Q: The target is a bacterial Rrf2 family transcriptional regulator, with this sequence: MAANSQFAMAIHILTMLAMADDANLKSDYIAASVNTNAVVIRRLLGQLSAAKLVISQTGAFGGTRLARCPREITLCEIYKAVSCGEVFALHGKAPSQDCPIGKNIEAVLCNLQKEIDRSVGEKLGQYHLQDLIEQIDEVQV

The starting binder is a nanobody, numbered sequentially along its chain: QVQLVESGGGLVQAEGSLRLSCLVSGDWSSRFYLGWYRQAPGKQREFVARIFMLGLIDYADSVRGRFTISKDNSKKTLYLQMGSLQPEDTAVYYCRLKRVRAYWGQGTQVTVSS

Folding the sequences together gives this model.
Amino acid sequence: MAANSQFAMAIHILTMLAMADDANLKSDYIAASVNTNAVVIRRLLGQLSAAKLVISQTGAFGGTRLARCPREITLCEIYKAVSCGEVFALHGKAPSQDCPIGKNIEAVLCNLQKEIDRSVGEKLGQYHLQDLIEQIDEVQV
Amino acid sequence: QVQLVESGGGLVQAEGSLRLSCLVSGDWSSRFYLGWYRQAPGKQREFVARIFMLGLIDYADSVRGRFTISKDNSKKTLYLQMGSLQPEDTAVYYCRLKRVRAYWGQGTQVTVSS
């Protein structure tokens, strides 16, 4: 499974917004906490806004805030908002159709991929953003 | 266990200055932000200023330019420097430490006479 930090960064972003109450947080401030550049943060915020998880405003007093209660946001929603693909990718080029394995392997792997993706979604659907926020509080020293 | 103790309130004339302090006992480092709120008689508690963990500062429009929030990590103390005070700034001022839940001090009275 390829390392993909988009989901982790999205959770980090949403946690910061949840903890900020009614403040609008700017992408530069968020980027400082995540330790990445603001361009990456703005791209993720765009995806989260399209999923209606955040509300963004422009201008000198603009920024971003959480659109929905953390108790109502599932991790599955967050994953779907920022994940670009399946848990694993299939072949980049079509396999040889002159080989019984090459002819049929993508269909078999597609079914496996769908089952794994469903299981990931079901597991993530058992958790809400608020659950992770509380776990962060529990591990603070 | 976090406890907040405000001090520095009192009576001051209009256009005067006052500095509030909030001593944090217990876990200082687990906060998301520290802030000041105030409640005038008959009104709801309202936001004044807050300072986030990484230094972002947010002010209510009514105090921007007149009040300055700051902190001293070594003394575990939050400050509010209030300048150009007006009678409408009269309120009980509360310190707030925000983690997953918020902690509040008992408040300190600020009274601005004309």

A: All structures and binding changes here come from computer predictions for each variant, not from measurements.

Q: Give a verdict on the binder substitution p.Phe32Leu: is predicted binding tighter, looser or the same?

A: Much looser. Phe32, in CDR1, rests against target Met19. With leucine the complex cannot be modelled reliably, so there are no new contacts to explain why another hydrophobic residue fares so poorly. The starting design remains the best design so far.

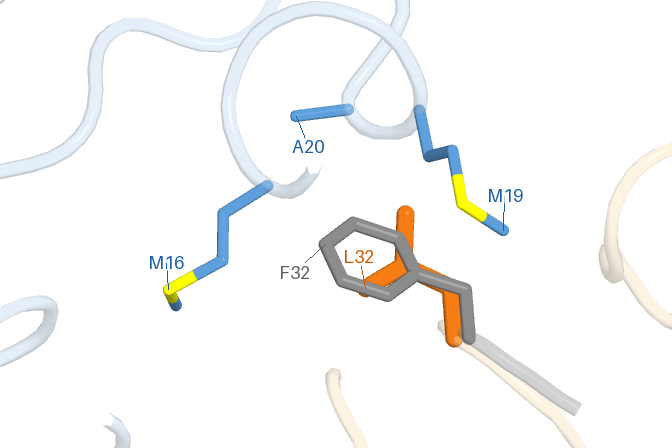
Binder p.Phe32Leu near target Met16, Met19 and Ala20, with the old side chain gray, the new one orange and target residues blue. Throughout, dashed lines are the polar contacts of just the one model drawn; some don't hold up in repeat predictions, and the text doesn't count them.

Q: Rate p.Asp58Lys: does it help, hurt or stay neutral?

A: It hurts predicted binding badly. Asp58, in CDR2, only grazes target Ala23, and the lysine variant has no trustworthy placement. So light a contact does not explain the loss, though reversing the charge might disturb nearby binder residues. Asp58 stays.

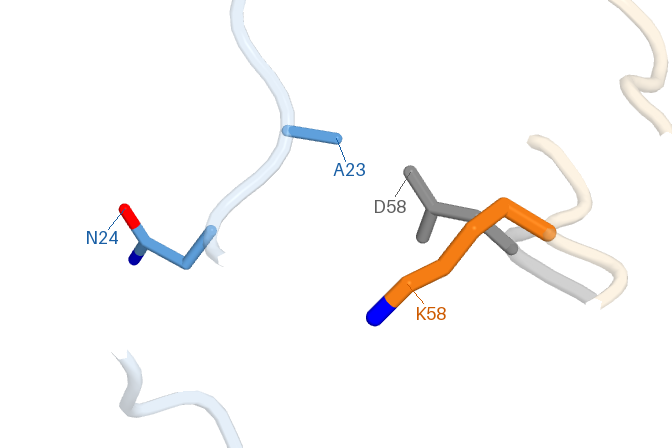
Binder p.Asp58Lys near target Ala23 and Asn24.

Q: Would the p.Phe52Val variant outcompete the best design so far for the target?

A: No, it is predicted to lose by a wide margin. Phe52, in CDR2, lies against target Ala20, Ala23, Leu25 and Tyr29, a largely hydrophobic patch. Valine yields no dependable model, probably because it is too small to cover what the ring covers. Phe52 is kept.

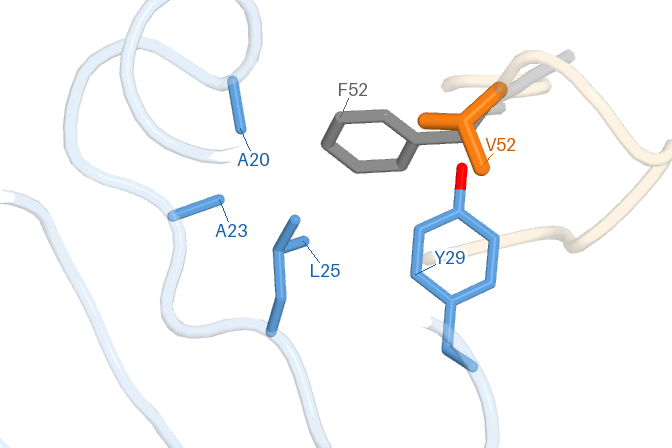
Binder p.Phe52Val with target Ala20, Ala23, Leu25 and Tyr29.

Q: Does the p.Arg50Gly variant bind more tightly than the best design so far?

A: No, far less tightly in the prediction. Arg50, in CDR2, forms a salt bridge with target Asp22 and leans on target Ala23. Glycine has no side chain to do either, which may be why the binder finds no clear position. The arginine stays.

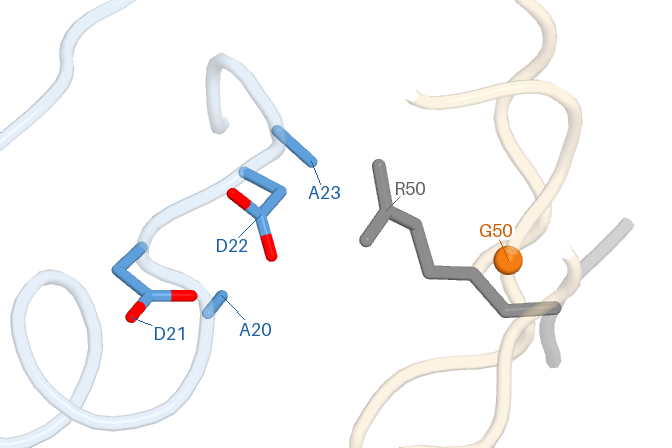
Binder p.Arg50Gly beside target Ala20, Asp21, Asp22 and Ala23.

Q: Compared with the best design so far, does p.Leu54Ile improve binding?

A: No, predicted binding declines. Leu54, in CDR2, nestles against target Tyr29, Ala32 and Ser33, and makes a backbone hydrogen bond to that tyrosine. Isoleucine merely brushes target Tyr29. It is the same size but branches closer to the backbone, so shape seems to matter against this helix. Leucine is retained.

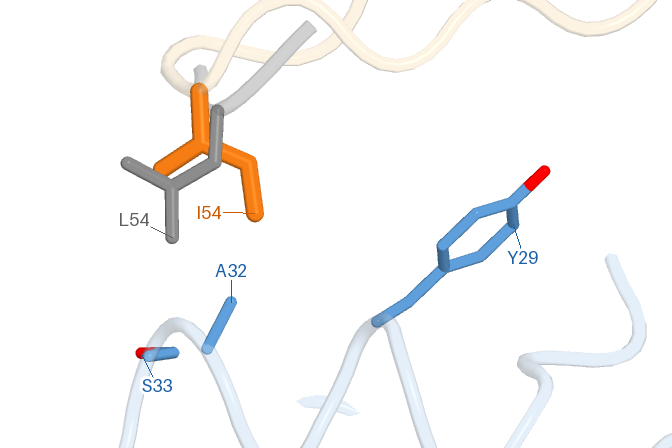
Binder p.Leu54Ile with target Tyr29, Ala32 and Ser33.

Q: Where does p.Arg50Asn stand relative to the best design so far?

A: Far behind in predicted binding, with no reliable structure. Asparagine can form hydrogen bonds, but it is short and neutral and cannot reproduce the salt bridge to target Asp22. Together with the glycine result, this suggests that charge, reach or both are needed. Arg50 remains.

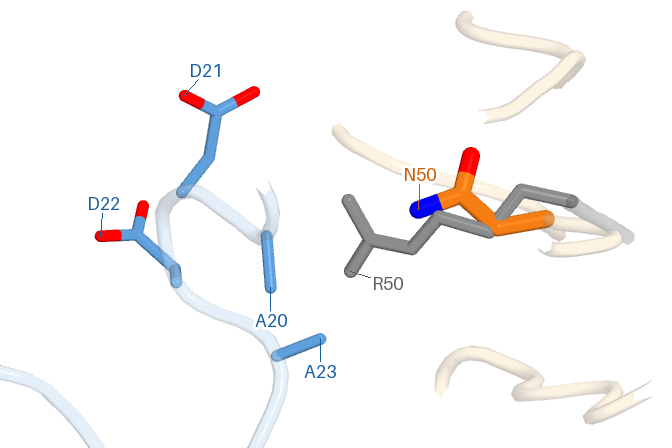
Binder p.Arg50Asn beside target Ala20, Asp21, Asp22 and Ala23.

Q: What is the verdict on p.Ser30Asp: tighter, looser or the same?

A: Predicted binding is about the same. Ser30, in CDR1, sits against target Gln140, while aspartate only skims target Gln140 and Val141. This contact at the end of the target chain appears to contribute little, and the substitution is not carried forward.

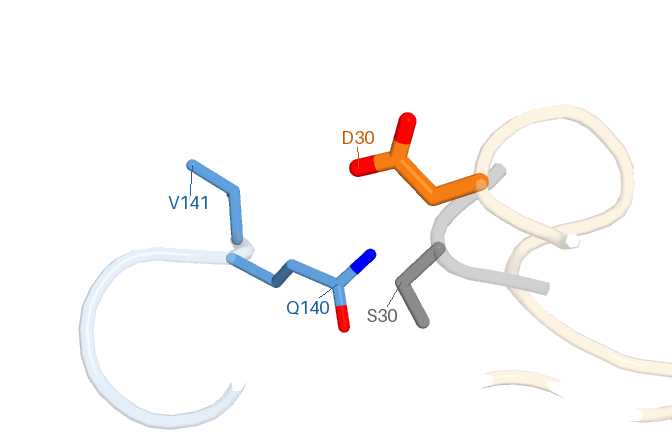
Binder p.Ser30Asp near target Gln140 and Val141.

Q: How does p.Tyr33Leu rate: helpful, harmful or neutral?

A: Harmful to predicted binding. Tyr33, in CDR1, both lies against target Asp21 and hydrogen bonds to it. Leucine makes only glancing contact with target Met19 and Asp21. It has no hydroxyl to offer the carboxylate, a likely reason for the decline. Tyr33 stays.

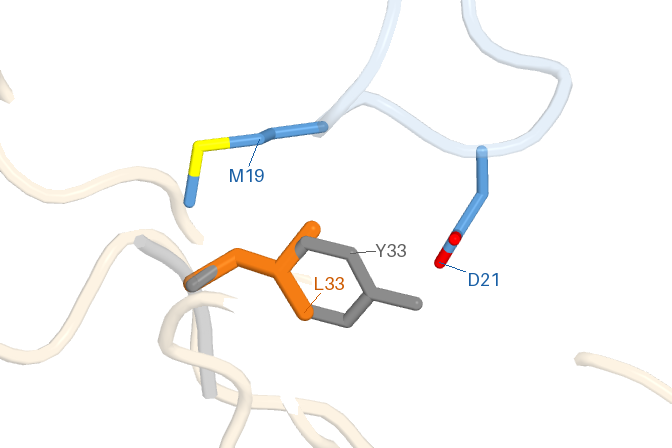
Binder p.Tyr33Leu with target Met19 and Asp21.

Q: Would p.Phe32Val outcompete the best design so far?

A: Plausibly not; they look evenly matched in the prediction. Valine still meets target Met19, although binder Tyr33 no longer presses on target Asp21, nor binder Lys98 on target Met19. An aromatic ring therefore seems dispensable here, but the contacts do not explain why valine is tolerated when leucine is not. Phe32 is kept.

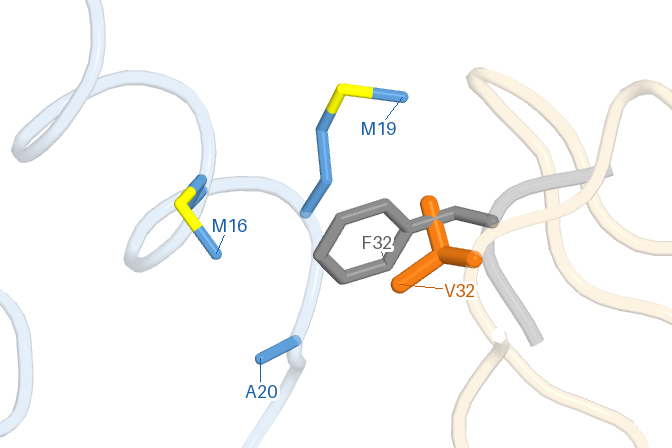
Binder p.Phe32Val near target Met16, Met19 and Ala20.

Q: Does p.Leu56Met bind the target more tightly than the best design so far?

A: Yes, it is predicted to bind more tightly. Leu56, in CDR2, touches target Tyr29; methionine keeps that contact and also reaches target Leu25. Its longer, flexible chain probably covers more of the hydrophobic patch that binder Phe52 also uses. This variant becomes the best design so far.

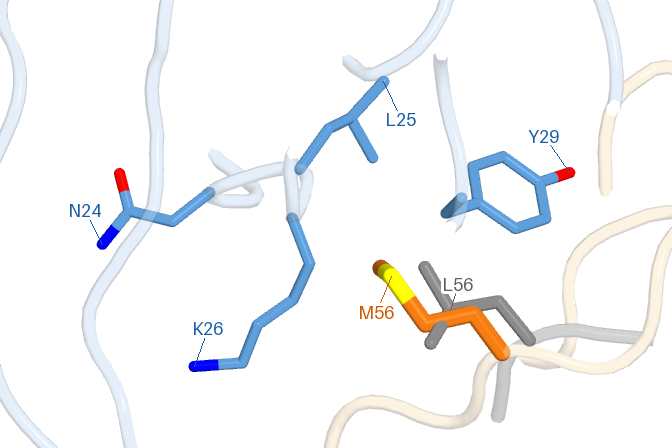
Binder p.Leu56Met with target Asn24, Leu25, Lys26 and Tyr29.

Q: Does binding improve when that design takes p.Met56His?

A: No, modelled binding declines. Histidine holds on to target Tyr29 but loses target Leu25, and a new backbone hydrogen bond from binder Ser30 to target Gln140 does not compensate. Both leucine and histidine miss target Leu25 and trail methionine, which supports the value of that contact. Met56 stays.

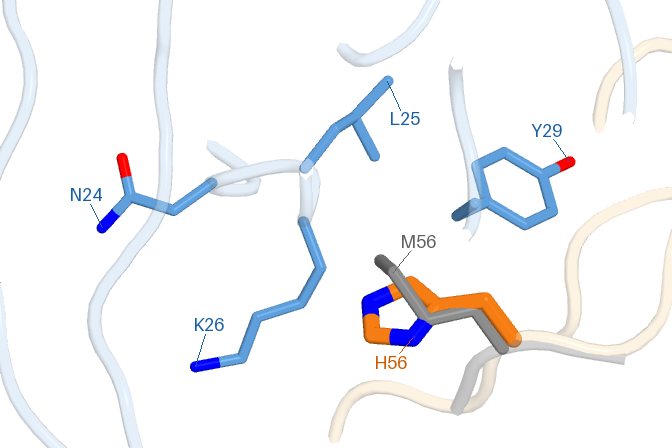
Binder p.Met56His with target Asn24, Leu25, Lys26 and Tyr29.

Q: Where does p.Tyr33Asp stand against the best design so far?

A: Behind it in predicted binding. The hydrogen bond to target Asp21 gives way to a negative charge close to that same aspartate, which should repel it. Binder Arg50 gains a salt bridge with target Asp21 but loses contact with target Ala23. Like leucine, aspartate lacks the hydroxyl that seems to suit this spot, so Tyr33 remains.

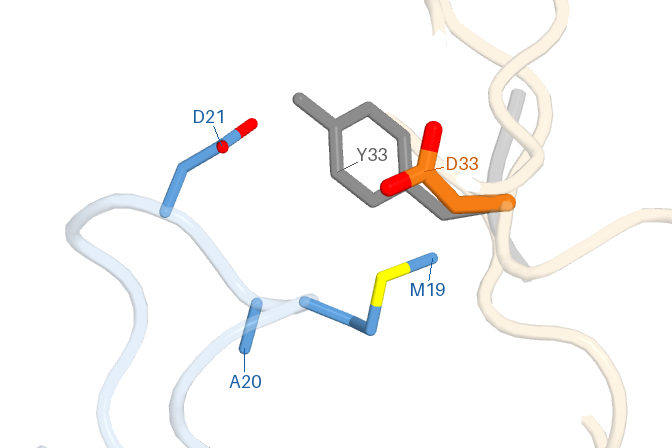
Binder p.Tyr33Asp near target Met19, Ala20 and Asp21.

Q: Give a verdict on p.Phe52Arg: tighter, looser or the same?

A: Much looser, by prediction, and the binder's placement becomes uncertain. Arginine is large, but it would bring a charge to the patch around target Ala20, Ala23, Leu25 and Tyr29. Considered alongside valine, it suggests that neither bulk nor hydrophobicity alone replaces the flat ring. Phe52 is retained.

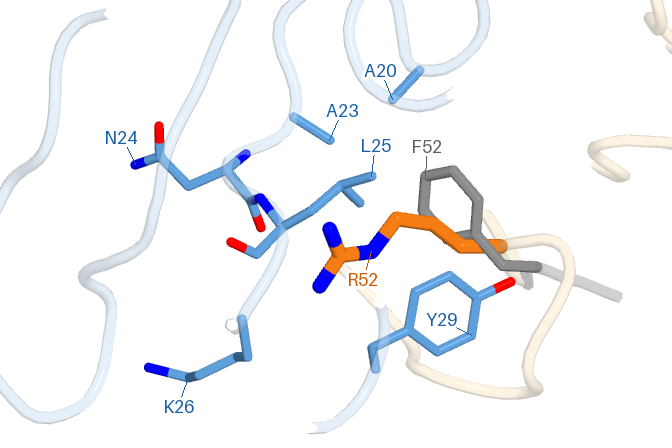
Binder p.Phe52Arg, laid onto the earlier design's pose, with target Ala20, Ala23, Leu25 and Tyr29 among the residues drawn.

Q: Rate p.Arg99Lys: does it help, hurt or stay neutral?

A: It is roughly neutral for predicted binding. Arg99, in CDR3, makes a salt bridge with target Asp137 and a hydrogen bond to target Gln140. Lysine loses both and only brushes target Met19 and Gln140. These bonds apparently add little, at least while the positive charge is preserved. With no gain, Arg99 stays.

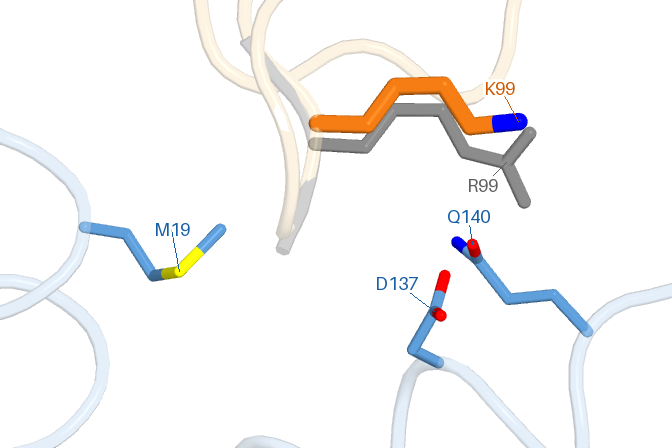
Binder p.Arg99Lys near target Met19, Asp137 and Gln140.

Q: Would p.Met53Val outcompete the best design so far?

A: Yes, the prediction suggests it would. Position 53, in CDR2, has only faint contact with target Tyr29 as either methionine or valine, so the contacts do not explain the gain. Perhaps the compact, branched side chain steadies the loop between binder Phe52 and Leu54. The design with Val53 and Met56 is now the best design so far.

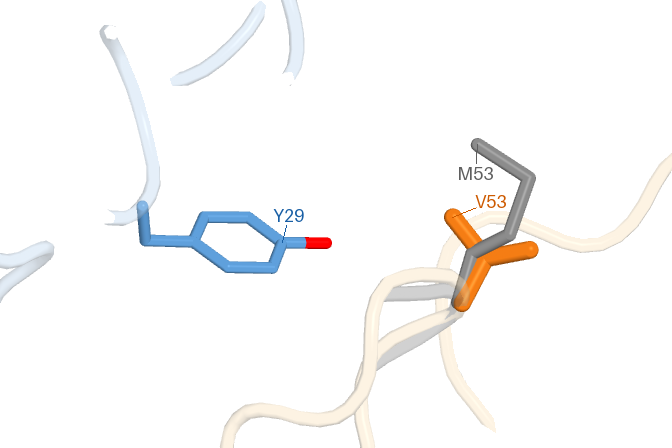
Binder p.Met53Val near target Tyr29.

Q: Does p.Val53Phe bind more tightly than that design?

A: No, it is predicted to bind less tightly. Phenylalanine makes fuller contact with target Tyr29 than valine does, yet more contact brings no benefit. Since methionine also trails valine, a larger side chain may suit this loop less well, though that is only an inference. Val53 is kept.

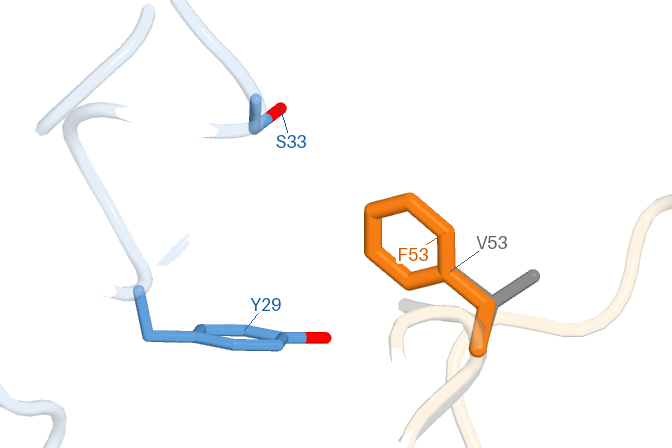
Binder p.Val53Phe near target Tyr29 and Ser33.

Q: Which design is best overall?

A: The one carrying p.Met53Val/p.Leu56Met. Its predicted binding is far better than the starting design's, although the modelled interface is only moderately certain. Its sequence is: QVQLVESGGGLVQAEGSLRLSCLVSGDWSSRFYLGWYRQAPGKQREFVARIFVLGMIDYADSVRGRFTISKDNSKKTLYLQMGSLQPEDTAVYYCRLKRVRAYWGQGTQVTVSS

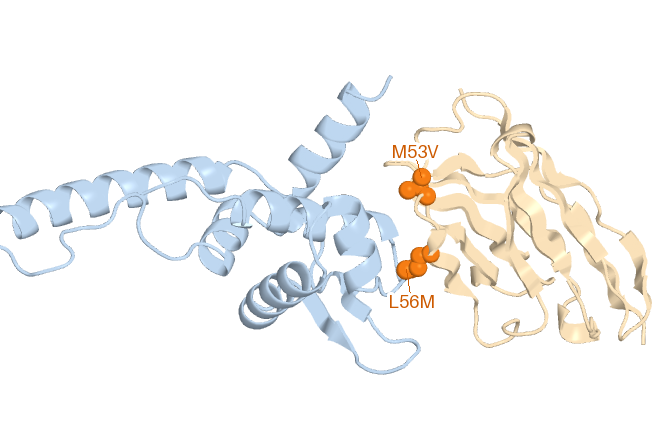
The whole final complex, with the target pale blue, the binder pale orange and the side chains changed by p.Met53Val/p.Leu56Met as orange spheres.

Q: What does this target want from a binder?

A: The predictions favor close hydrophobic coverage of the surface around target Leu25 and Tyr29. On the binder, that means an aromatic ring at 52, leucine's particular shape at 54 and a flexible methionine at 56, with a compact valine at 53.

They also favor positive charges and hydrogen bond donors facing the neighboring acidic loop: binder Arg50 for target Asp22, and binder Tyr33 for target Asp21. Binder Arg96 and Lys98 also form salt bridges with target Asp21, binder Val100 meets target Met19, Ile133 and Asp137, and framework Arg64 touches target Phe61, but none of these is tested by substitution.

Binder positions 30 and 99 tolerate the substitutions tried, while 32 accepts valine but not leucine. The predictions argue against shortening and neutralizing binder Arg50, shrinking or charging Phe52, placing an acid at 33, enlarging Val53, or turning Asp58 into lysine, however marginal its contact looks.